A protein surface crowded with arginines poses an awkward chemical problem: its charges are comfortable in water, and a binder must compensate any that it buries while also fitting the leucines and tyrosines between them. The target here offers such a surface, mostly on helices. It is the core-binding domain of the integrase from Enterobacteria phage P4, and the binder is an antibody Fv.

Target sequence: YTFEAIAREWHASNKRWSEDHRSRVLRYLELYIFPHIGSSDIRQLKTSHLLAPIKKVDASGKHDVAQRLQQRVTAIMRYAV

Starting design: VH: QVQLVQSGAEVKKPGSSVKVSCKASGGTSSADPISWVRQAPGQGLEWMGWILLNGWYANYAQKFQGRVIITADESSNTAYMELNSLKSEDTAVYYCAKPPEFDEFSSSPSPDGALDIWGQGTMVTVSS VL: DIVLTQTPLSLPVSLGDQASISCRSSQSVVDSNGVNWLHWYLQKPGQSPKLLIYKASNRASGVPDRFSGSGSGTDFTLKISRVEAEDLGVYFCSQDIKVLVYTFGAGTKLELK

Folding the sequences together gives this model.
């Protein structure tokens, strides 16, 4: 139950977004989130592990991107329950 | 207006190494990806790898794994590509390039993934 | 690695001709959402590549509407409806279906007869 595997399952279950927007949501996770926590067991992830990559994106000045990533990571964790 | 400015041309001997710089300016973010692409004279384009400008993560083309080191200096918004054990076949123009900045909420298709912004290129000549 | 095969490698034209360039991918470059991660560039002599078309069919900013892209999955085409002198150069297709991991076609040289 890696974070990446669950995130991809969550993404596949969401049908509301436009074709391009759906691709962008996943590409942002692939670029900023999966390199850090994608291979981690989702049941072992703590809040500090989830926030670390988001904080790096926010510190870069990409505040809107960081906010969206936080929303997506939160949704993925809720989906996993 | 985003610009990528590269270091100047270099002439190197076989077996040496080269380090090319790429300075990003004009509204870049330290989480922006920078790709390195080379082009031998009269030949096509070849991707070498990418790095986030904050240095947090890099990805390398398998062909260059073990010979290329891509780094970044976040404080100067500068990426570096170092190629070791140079051979005459490494004679090429070396480019840095990046996708444009875009908003996730945009309603139109965005050029994410596409390399819209290119440095001017750095000629590296490897000769005896 | 995903191989992109361009045809033709050289395309001699007269000004005002229609031109058509093919890019064939060894593996699909359309994602599960229907987006084709295939792009087209023009490189003029002594210059860096310039983005023309992104995601198969979308013109980049400032690119004239005589340029159009089409195709999906493995087969893609770039068309120029009326070639102008400024269109001469080498055209490359490129893909990054795996995020920011690129391959490029060998190029098609558009040149005067």
């Amino acid at each position: 139950y890696t974070f990446e595997a669950i995130a991809r399952e969550w993404h596949a279950s969401n049908k509301r977004w436009s074709e391009d927007h759906r691709s962008r949501v996943l590409r942002y996770l692939e670029l900023y989130i999966f390199p850090h926590i994608g291979s981690s067991d989702i049941r072992q992830l703590k809040t500090s592990h989830l926030l670390a990559p988001i904080k790096k994106v926010d510190a870069s000045g990409k505040h809107d991107v960081a906010q969206r990533l936080q929303q997506r990571v939160t949704a993925i964790m809720r989906y996993a329950v | 207006q985003v610009q990528l400015v590269q270091s100047g041309a270099e002439v190197k001997k076989p077996g040496s190494s080269v380090k090319v710089s790429c300075k990003a300016s004009g509204g870049t973010s330290s989480a922006d990806p920078i790709s390195w692409v080379r082009q031998a004279p009269g030949q096509g384009l070849e991707w070498m790898g990418w790095i986030l400008l904050n240095g947090w993560y890099a990805n390398y083309a398998q062909k260059f794994q073990g010979r290329v080191i891509i780094t970044a200096d976040e404080s100067s918004n500068t990426a570096y590509m170092e190629l070791n054990s140079l051979k005459s076949e490494d004679t090429a123009v070396y480019y840095c390039a990046k996708p444009p900045e875009f908003d996730e909420f945009s309603s139109s298709p965005s050029p994410d993934g596409a390399l819209d912004i290119w440095g001017q290129g750095t000629m590296v000549t490897v000769s005896s | 690695d995903i191989v992109l095969t361009q045809t033709p490698l050289s395309l001699p034209v007269s000004l005002g001709d229609q031109a058509s360039i093919s890019c064939r991918s060894s593996q699909s470059v359309v994602d599960s959402n229907g987006v084709n991660w295939l792009h087209w560039y023009l490189q003029k002599p002594g210059q860096s590549p310039k983005l023309l078309i992104y995601k198969a069919s979308n013109r980049a900013s400032g690119v004239p509407d005589r340029f159009s892209g089409s195709g999906s999955g493995t087969d893609f085409t770039l068309k120029i409806s009326r070639v102008e002198a400024e269109d001469l150069g080498v055209y490359f297709c490129s893909q990054d279906i795996k995020v920011l991991v690129y391959t490029f076609g060998a190029g098609t040289k558009l040149e005067l007869k």

Binder residues are marked HC or LC for heavy or light chain, and unmarked residues belong to the target. Numbering runs sequentially along each chain and follows no antibody scheme. All structures and outcomes are computed predictions, unconfirmed by experiment. Each mutant is compared with the baseline, the best design so far.

The first mutant swaps HC Leu52 to Gly, HC Phe102 to Leu and HC Asp103 to Glu. The original leucine rests on Tyr32, the phenylalanine lies against Arg24 and Tyr28, and the aspartate grazes Arg24. Computed binding goes down sharply. No reliable pose emerges, perhaps because too much nonpolar surface is removed.

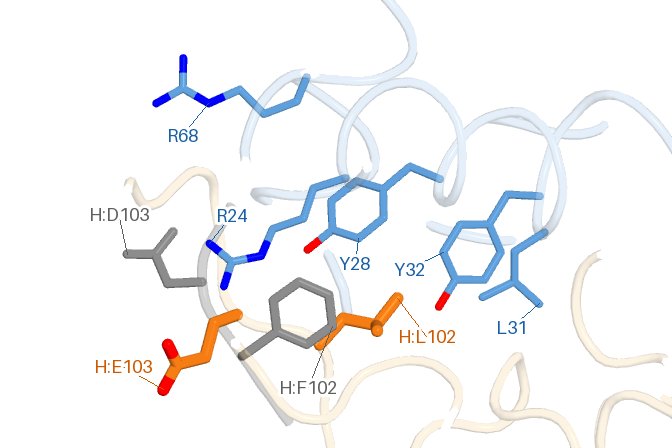
HC Phe102 to Leu and HC Asp103 to Glu near Arg24 and Tyr28, with old side chains gray, new ones orange and target residues blue. These views use one predicted model apiece and draw its polar contacts as dashes; the text counts only contacts that most of the models share.

Mutant 2 changes HC Ser30 to Glu, HC Trp50 to Leu and LC Asp96 to Asn. The old residues respectively touch Ser60, cover Leu31 and form a salt bridge with Arg27. The set is predicted to be severely damaging. The binder's placement becomes uncertain, plausibly through loss of the charge pair or the large ring.

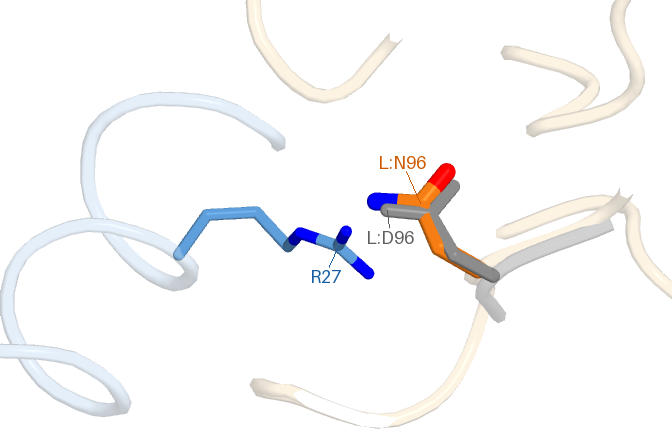
LC Asp96 to Asn beside Arg27, overlaid on the baseline pose.

Mutant 3 takes HC Ala31 to Arg, HC Asp32 to Val, HC Trp56 to Tyr and LC Leu100 to Asn. The alanine contacts Tyr32 and Lys62, the aspartate pairs with Lys62, the tryptophan spans Tyr32, His36, Pro53 and Lys56, and the leucine meets Leu31. It is far inferior by the score. Without a dependable structure, repulsion near Lys62 and reduced hydrophobic contact are only possibilities.

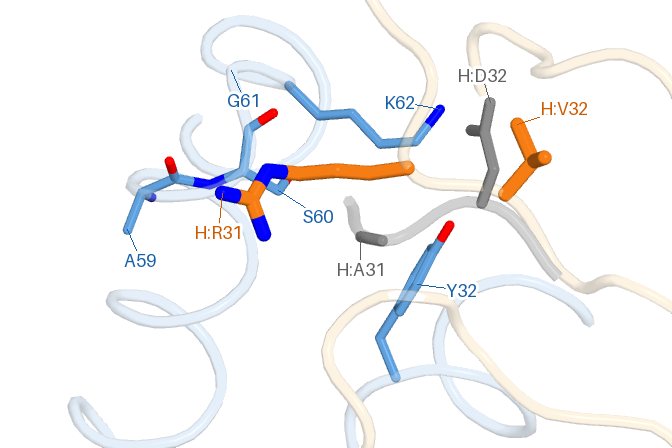
HC Ala31 to Arg and HC Asp32 to Val near Tyr32 and Lys62, overlaid on the baseline pose.

Mutant 4 swaps HC Leu52 to Phe, beside Tyr32, and LC Ser32 to Arg, where the serine has no consistent partner. The predicted effect is positive, and this becomes the baseline. The ring reaches Leu31 as well as Tyr32, and HC Trp56 gains Val57. Since the arginine also lacks a consistent partner, fuller hydrophobic packing is the likelier explanation.

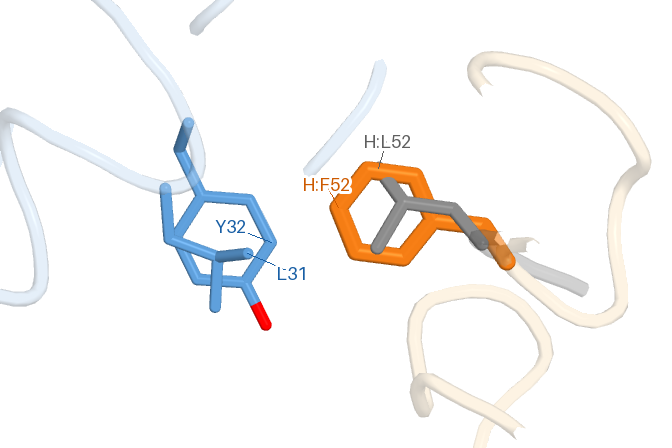
HC Leu52 to Phe with Leu31 and Tyr32.

Mutant 5 combines HC Ala31 to Phe, LC Asn33 to Trp and LC Lys55 to Asp. The alanine adjoins Tyr32 and Lys62, the asparagine hydrogen-bonds to Arg22 and Ser23, and the lysine pairs with Asp20. The predicted effect is strongly negative. No trustworthy complex results; the bulky rings may not fit, and the new acid may repel Asp20.

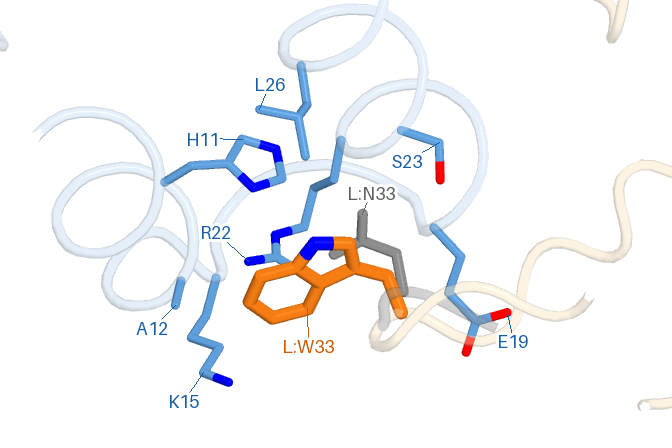
LC Asn33 to Trp near Glu19, Arg22 and Ser23, overlaid on the baseline pose.

Mutant 6 changes HC Tyr57 to His, HC Gly113 to Pro and LC Val99 to Ile. The tyrosine sits on Pro35, the glycine skims Arg27, and the valine contacts Arg27 and Glu30. It is inferior by the score. The histidine adds a hydrogen bond to His36, but HC Asp103 and HC Glu104 lose backbone bonds to the target, so proline may be distorting their loop, CDR-H3.

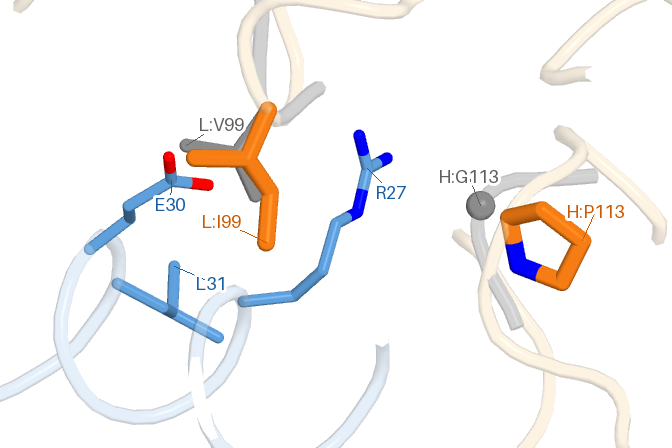
LC Val99 to Ile and HC Gly113 to Pro near Arg27, Glu30 and Leu31.

Mutant 7 takes HC Asp103 to Glu, HC Asp112 to Glu and LC Asp31 to Tyr. Both HC aspartates contact Arg24, while the LC aspartate hydrogen-bonds to Ser23. Computed binding goes up, and the swaps carry forward. HC Glu112 forms a salt bridge with Arg24, and LC Tyr31 bonds to Arg8 and leans on Leu26. Longer reach probably outweighs the hydrogen bonds that LC Asn33 loses.

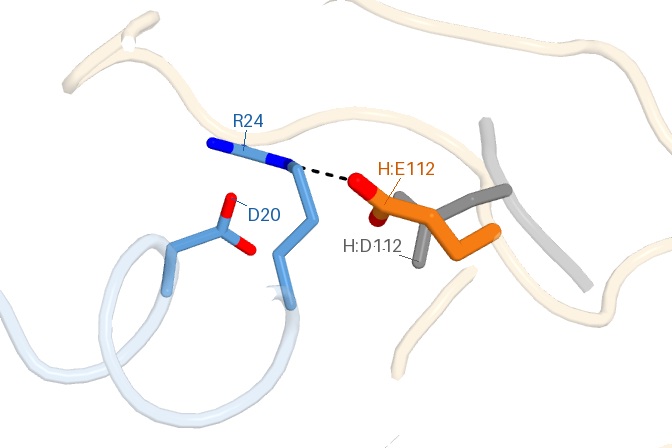
HC Asp112 to Glu with Asp20 and Arg24.

Mutant 8 swaps HC Ser106 to Ala and LC Trp37 to Tyr. The serine's backbone bonds to Arg24, and the tryptophan, a framework residue, covers Ser23 and Arg27. The pair is predicted to be highly damaging. Those contacts survive and the tyrosine adds a bond to Ser23, although LC Tyr31 and LC Arg32 lose bonds to Arg8. The contacts do not readily explain so large a drop.

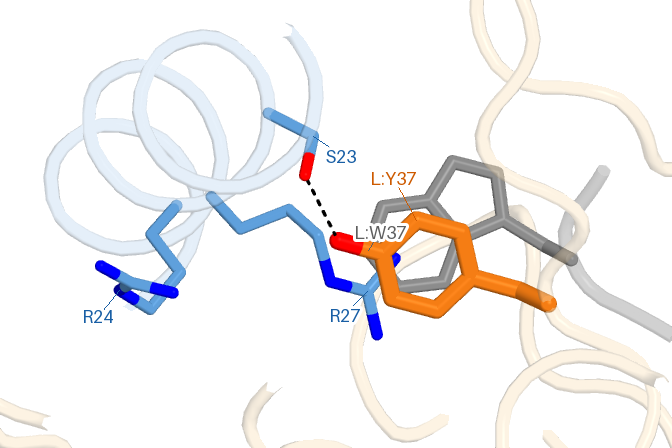
LC Trp37 to Tyr near Ser23, Arg24 and Arg27.

Mutant 9 changes LC Tyr31 to Gln and LC Ile97 to Gly. The tyrosine engages Arg8 and Leu26, and the isoleucine's backbone bonds to Arg27. Computed binding goes down steeply. The glutamine finds no lasting partner and the glycine only brushes Arg27, suggesting a loosened light-chain grip.

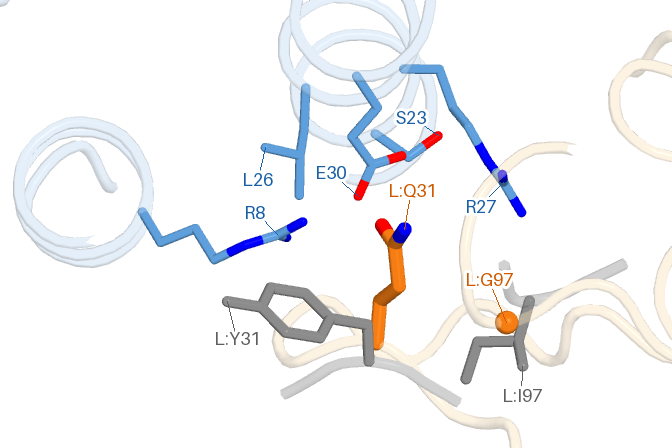
LC Tyr31 to Gln and LC Ile97 to Gly near Arg8, Leu26 and Arg27.

Mutant 10 combines HC Phe105 to Asp, HC Ser107 to Gln, HC Ser110 to Tyr and LC Trp37 to Tyr. In order, the old residues lie against Arg68, graze Ser18 and Asp20, hydrogen-bond to Arg24, and cover Ser23 and Arg27. The combination is predicted to be advantageous and becomes the baseline. HC Asp105 forms a salt bridge with Arg68, HC Gln107 bonds to Ser18, HC Tyr110 rests on Arg24, and LC Tyr37 bonds to Ser23 and Arg27. HC Phe102 also gains Tyr32, Val65 and Arg68, so polar matching and packing may both contribute. Because mutant 8 shares LC Tyr37, its drop probably reflects HC Ala106 or the different context.

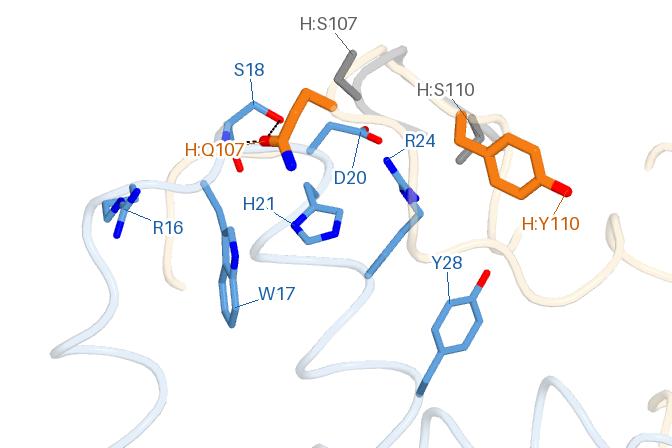
HC Ser107 to Gln and HC Ser110 to Tyr near Ser18, Asp20, His21 and Arg24.

Mutant 11 takes HC Glu104 to Arg, HC Ser106 to Gly and LC Tyr37 to Lys. The glutamate pairs with Arg68 and Arg72, the serine bonds to Arg24, and the tyrosine to Ser23 and Arg27. By the score it is greatly inferior. The pose is unresolved, probably because new positive charges would face arginines.

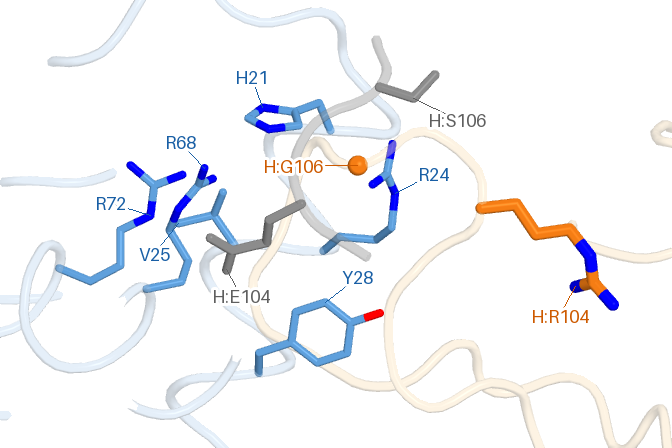
HC Glu104 to Arg and HC Ser106 to Gly near Arg24, Arg68 and Arg72, overlaid on the baseline pose.

Mutant 12 swaps HC Ser30 to Glu, HC Asp32 to Ile and HC Gln107 to Gly, where the old residues make polar contacts with Ser60, Lys62 and Ser18 respectively. The swaps are predicted to be tolerated, with essentially no change, and the baseline stays. Those bonds disappear, while HC Ala31 bonds to Tyr32 and HC Pro33 meets Leu31. Either the lost contacts matter little or the gains offset them.

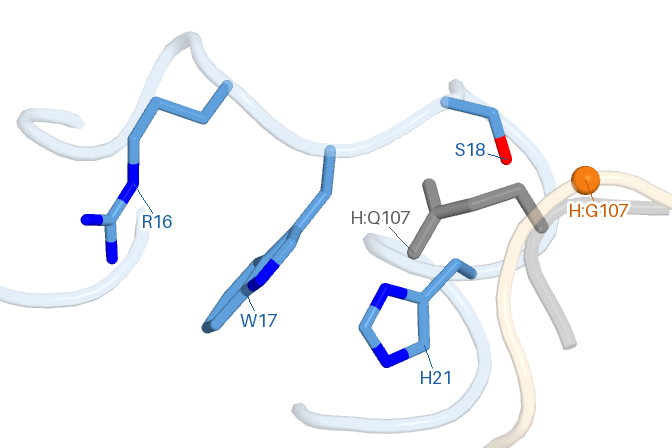
HC Gln107 to Gly near Ser18 and His21.

Mutant 13 changes HC Ser108 to Gly, HC Pro109 to Phe, HC Gly113 to Ser and LC Ile97 to Phe. The old serine and isoleucine make backbone bonds to Arg24 and Arg27 respectively; the proline skims Asp20 and the glycine Arg27. The predicted effect is heavily negative. The binder cannot be placed reliably, possibly because moving glycines and removing proline reshapes CDR-H3.

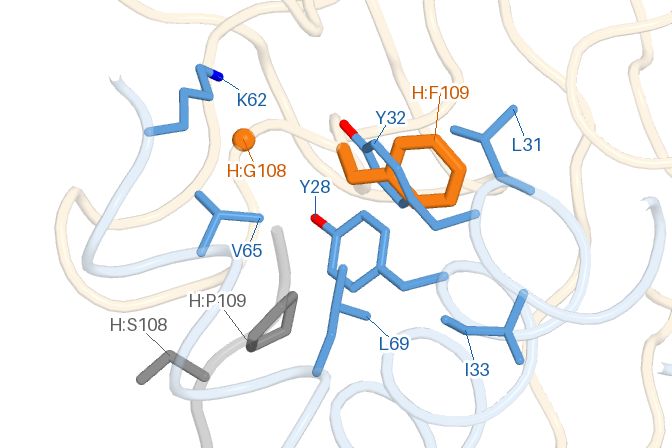
HC Pro109 to Phe and HC Ser108 to Gly, overlaid on the baseline pose, with Tyr28, Tyr32 and Val65 drawn.

Mutant 14 combines HC Glu104 to Gly, HC Tyr110 to His and LC Tyr37 to Glu. The old glutamate bridges Arg68 and Arg72, the HC tyrosine contacts Asp20 and Arg24, and the LC tyrosine Ser23 and Arg27. Computed binding goes far down. LC Glu37 pairs with Arg27, but the glycine and histidine hardly reach the target, and HC Phe102 loses packing. The new charge pair apparently cannot make up for a weakened CDR-H3.

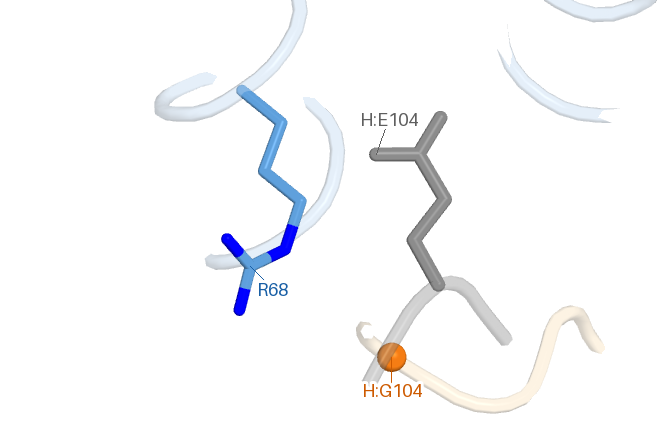
HC Glu104 to Gly beside Arg68, with the baseline overlaid on the mutant's pose.

Mutant 15 takes HC Tyr57 to Leu, HC Glu103 to Ser, HC Ser106 to Gly and LC Tyr31 to Phe. In this baseline the HC tyrosine bonds to the backbone of Leu31, the glutamate and serine engage Arg24, and the LC tyrosine bonds to Glu30. The set is predicted to be very damaging. The leucine and phenylalanine retain some packing, but the tyrosine hydrogen bonds, the Arg24 salt bridge and the HC Ser106 contact vanish, suggesting that packing alone is insufficient.

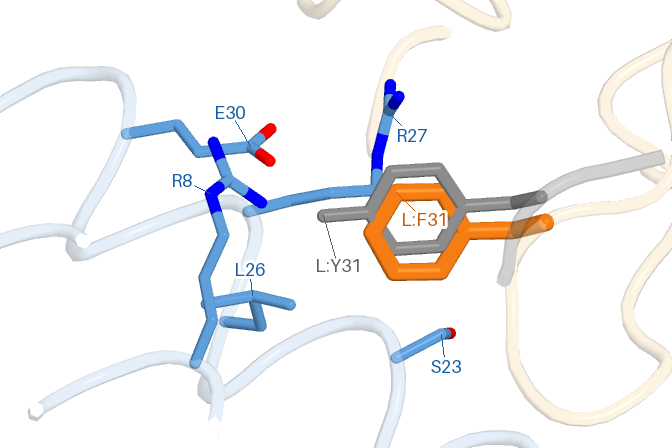
LC Tyr31 to Phe near Ser23, Leu26 and Glu30.

Mutant 16 swaps HC Trp56 to Ile, LC Asn33 to Tyr, LC Tyr37 to Leu and LC Asp96 to Tyr. The tryptophan covers the patch around Tyr32 and Pro53, the asparagine contacts Glu19 and Ser23, and the old tyrosine and aspartate both hold Arg27. It is much inferior by the score. No credible arrangement is found, plausibly because both the hydrophobic patch and Arg27 lose partners.

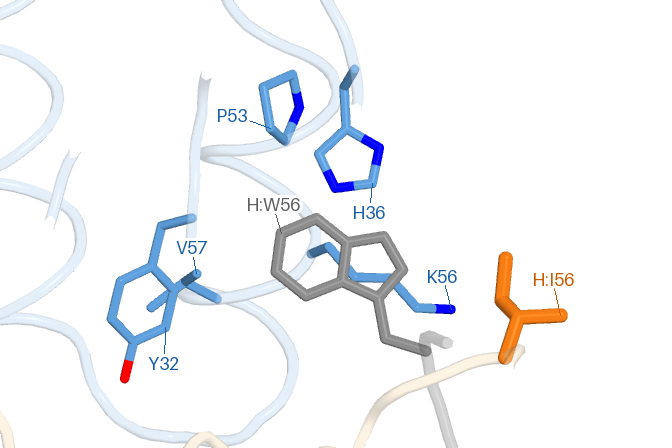
HC Trp56 to Ile near Tyr32, His36 and Pro53, overlaid on the baseline pose.

Mutant 17 changes HC Tyr57 to Gly, HC Pro109 to Thr and LC Tyr31 to Asp. The HC tyrosine contacts Leu31, Pro35 and His36, the proline grazes Asp20, and the LC tyrosine lies along Ser23, Leu26, Arg27 and Glu30. The predicted effect is strongly negative. The threonine meets Asp20, but the glycine loses contact and the aspartate only bonds to Ser23. Lost aromatic coverage is the likely cause.

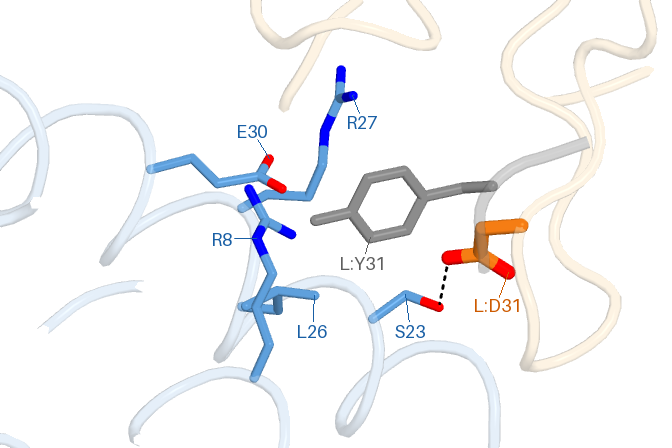
LC Tyr31 to Asp near Ser23, Leu26, Arg27 and Glu30.

The best design is mutant 10, far superior to the start by the score. It accumulates HC Phe52, HC Glu103, HC Asp105, HC Gln107, HC Tyr110, HC Glu112, LC Tyr31, LC Arg32 and LC Tyr37.

Final design: VH: QVQLVQSGAEVKKPGSSVKVSCKASGGTSSADPISWVRQAPGQGLEWMGWIFLNGWYANYAQKFQGRVIITADESSNTAYMELNSLKSEDTAVYYCAKPPEFEEDSQSPYPEGALDIWGQGTMVTVSS VL: DIVLTQTPLSLPVSLGDQASISCRSSQSVVYRNGVNYLHWYLQKPGQSPKLLIYKASNRASGVPDRFSGSGSGTDFTLKISRVEAEDLGVYFCSQDIKVLVYTFGAGTKLELK

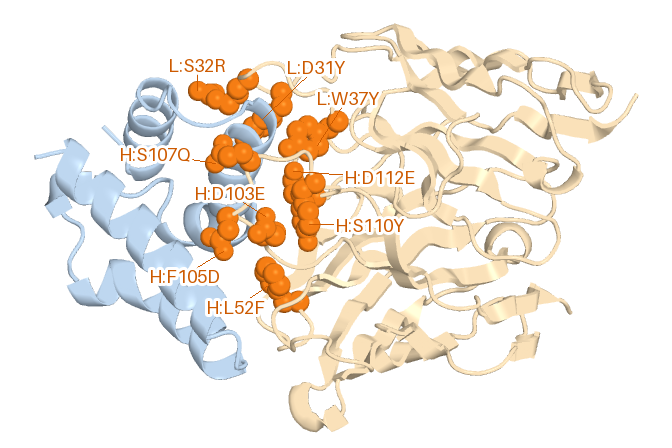
The whole final complex, with the target pale blue, the binder pale orange and side chains that differ from the start as orange spheres.

Because swaps always come in groups, preferences at single positions are inferences. Above all, the predictions favor acids facing the target's arginines: HC Glu104 at Arg68 and Arg72, HC Asp105 at Arg68, HC Glu103 at Arg24, and HC Glu112 with LC Asp96 at Arg27. They also favor large aromatics on the nonpolar patch, with HC Trp50, HC Phe52 and HC Trp56 around Leu31 and Tyr32, and HC Phe102 against Tyr28 and Val65. Tyrosine suits positions that combine packing with hydrogen bonding, namely HC 57, LC 31 and LC 37. The contacts of HC Ser30, HC Asp32 and HC Gln107 appear more negotiable.

The predictions disfavor designs that place positive charge against the central arginines, remove the acid at HC 104 or LC 96, strip those aromatic rings, or put bulky residues at HC 31 and LC 33. They also favor leaving HC Ser106, HC Pro109 and HC Gly113 alone, perhaps because these residues shape the loop that presents the acids to the target.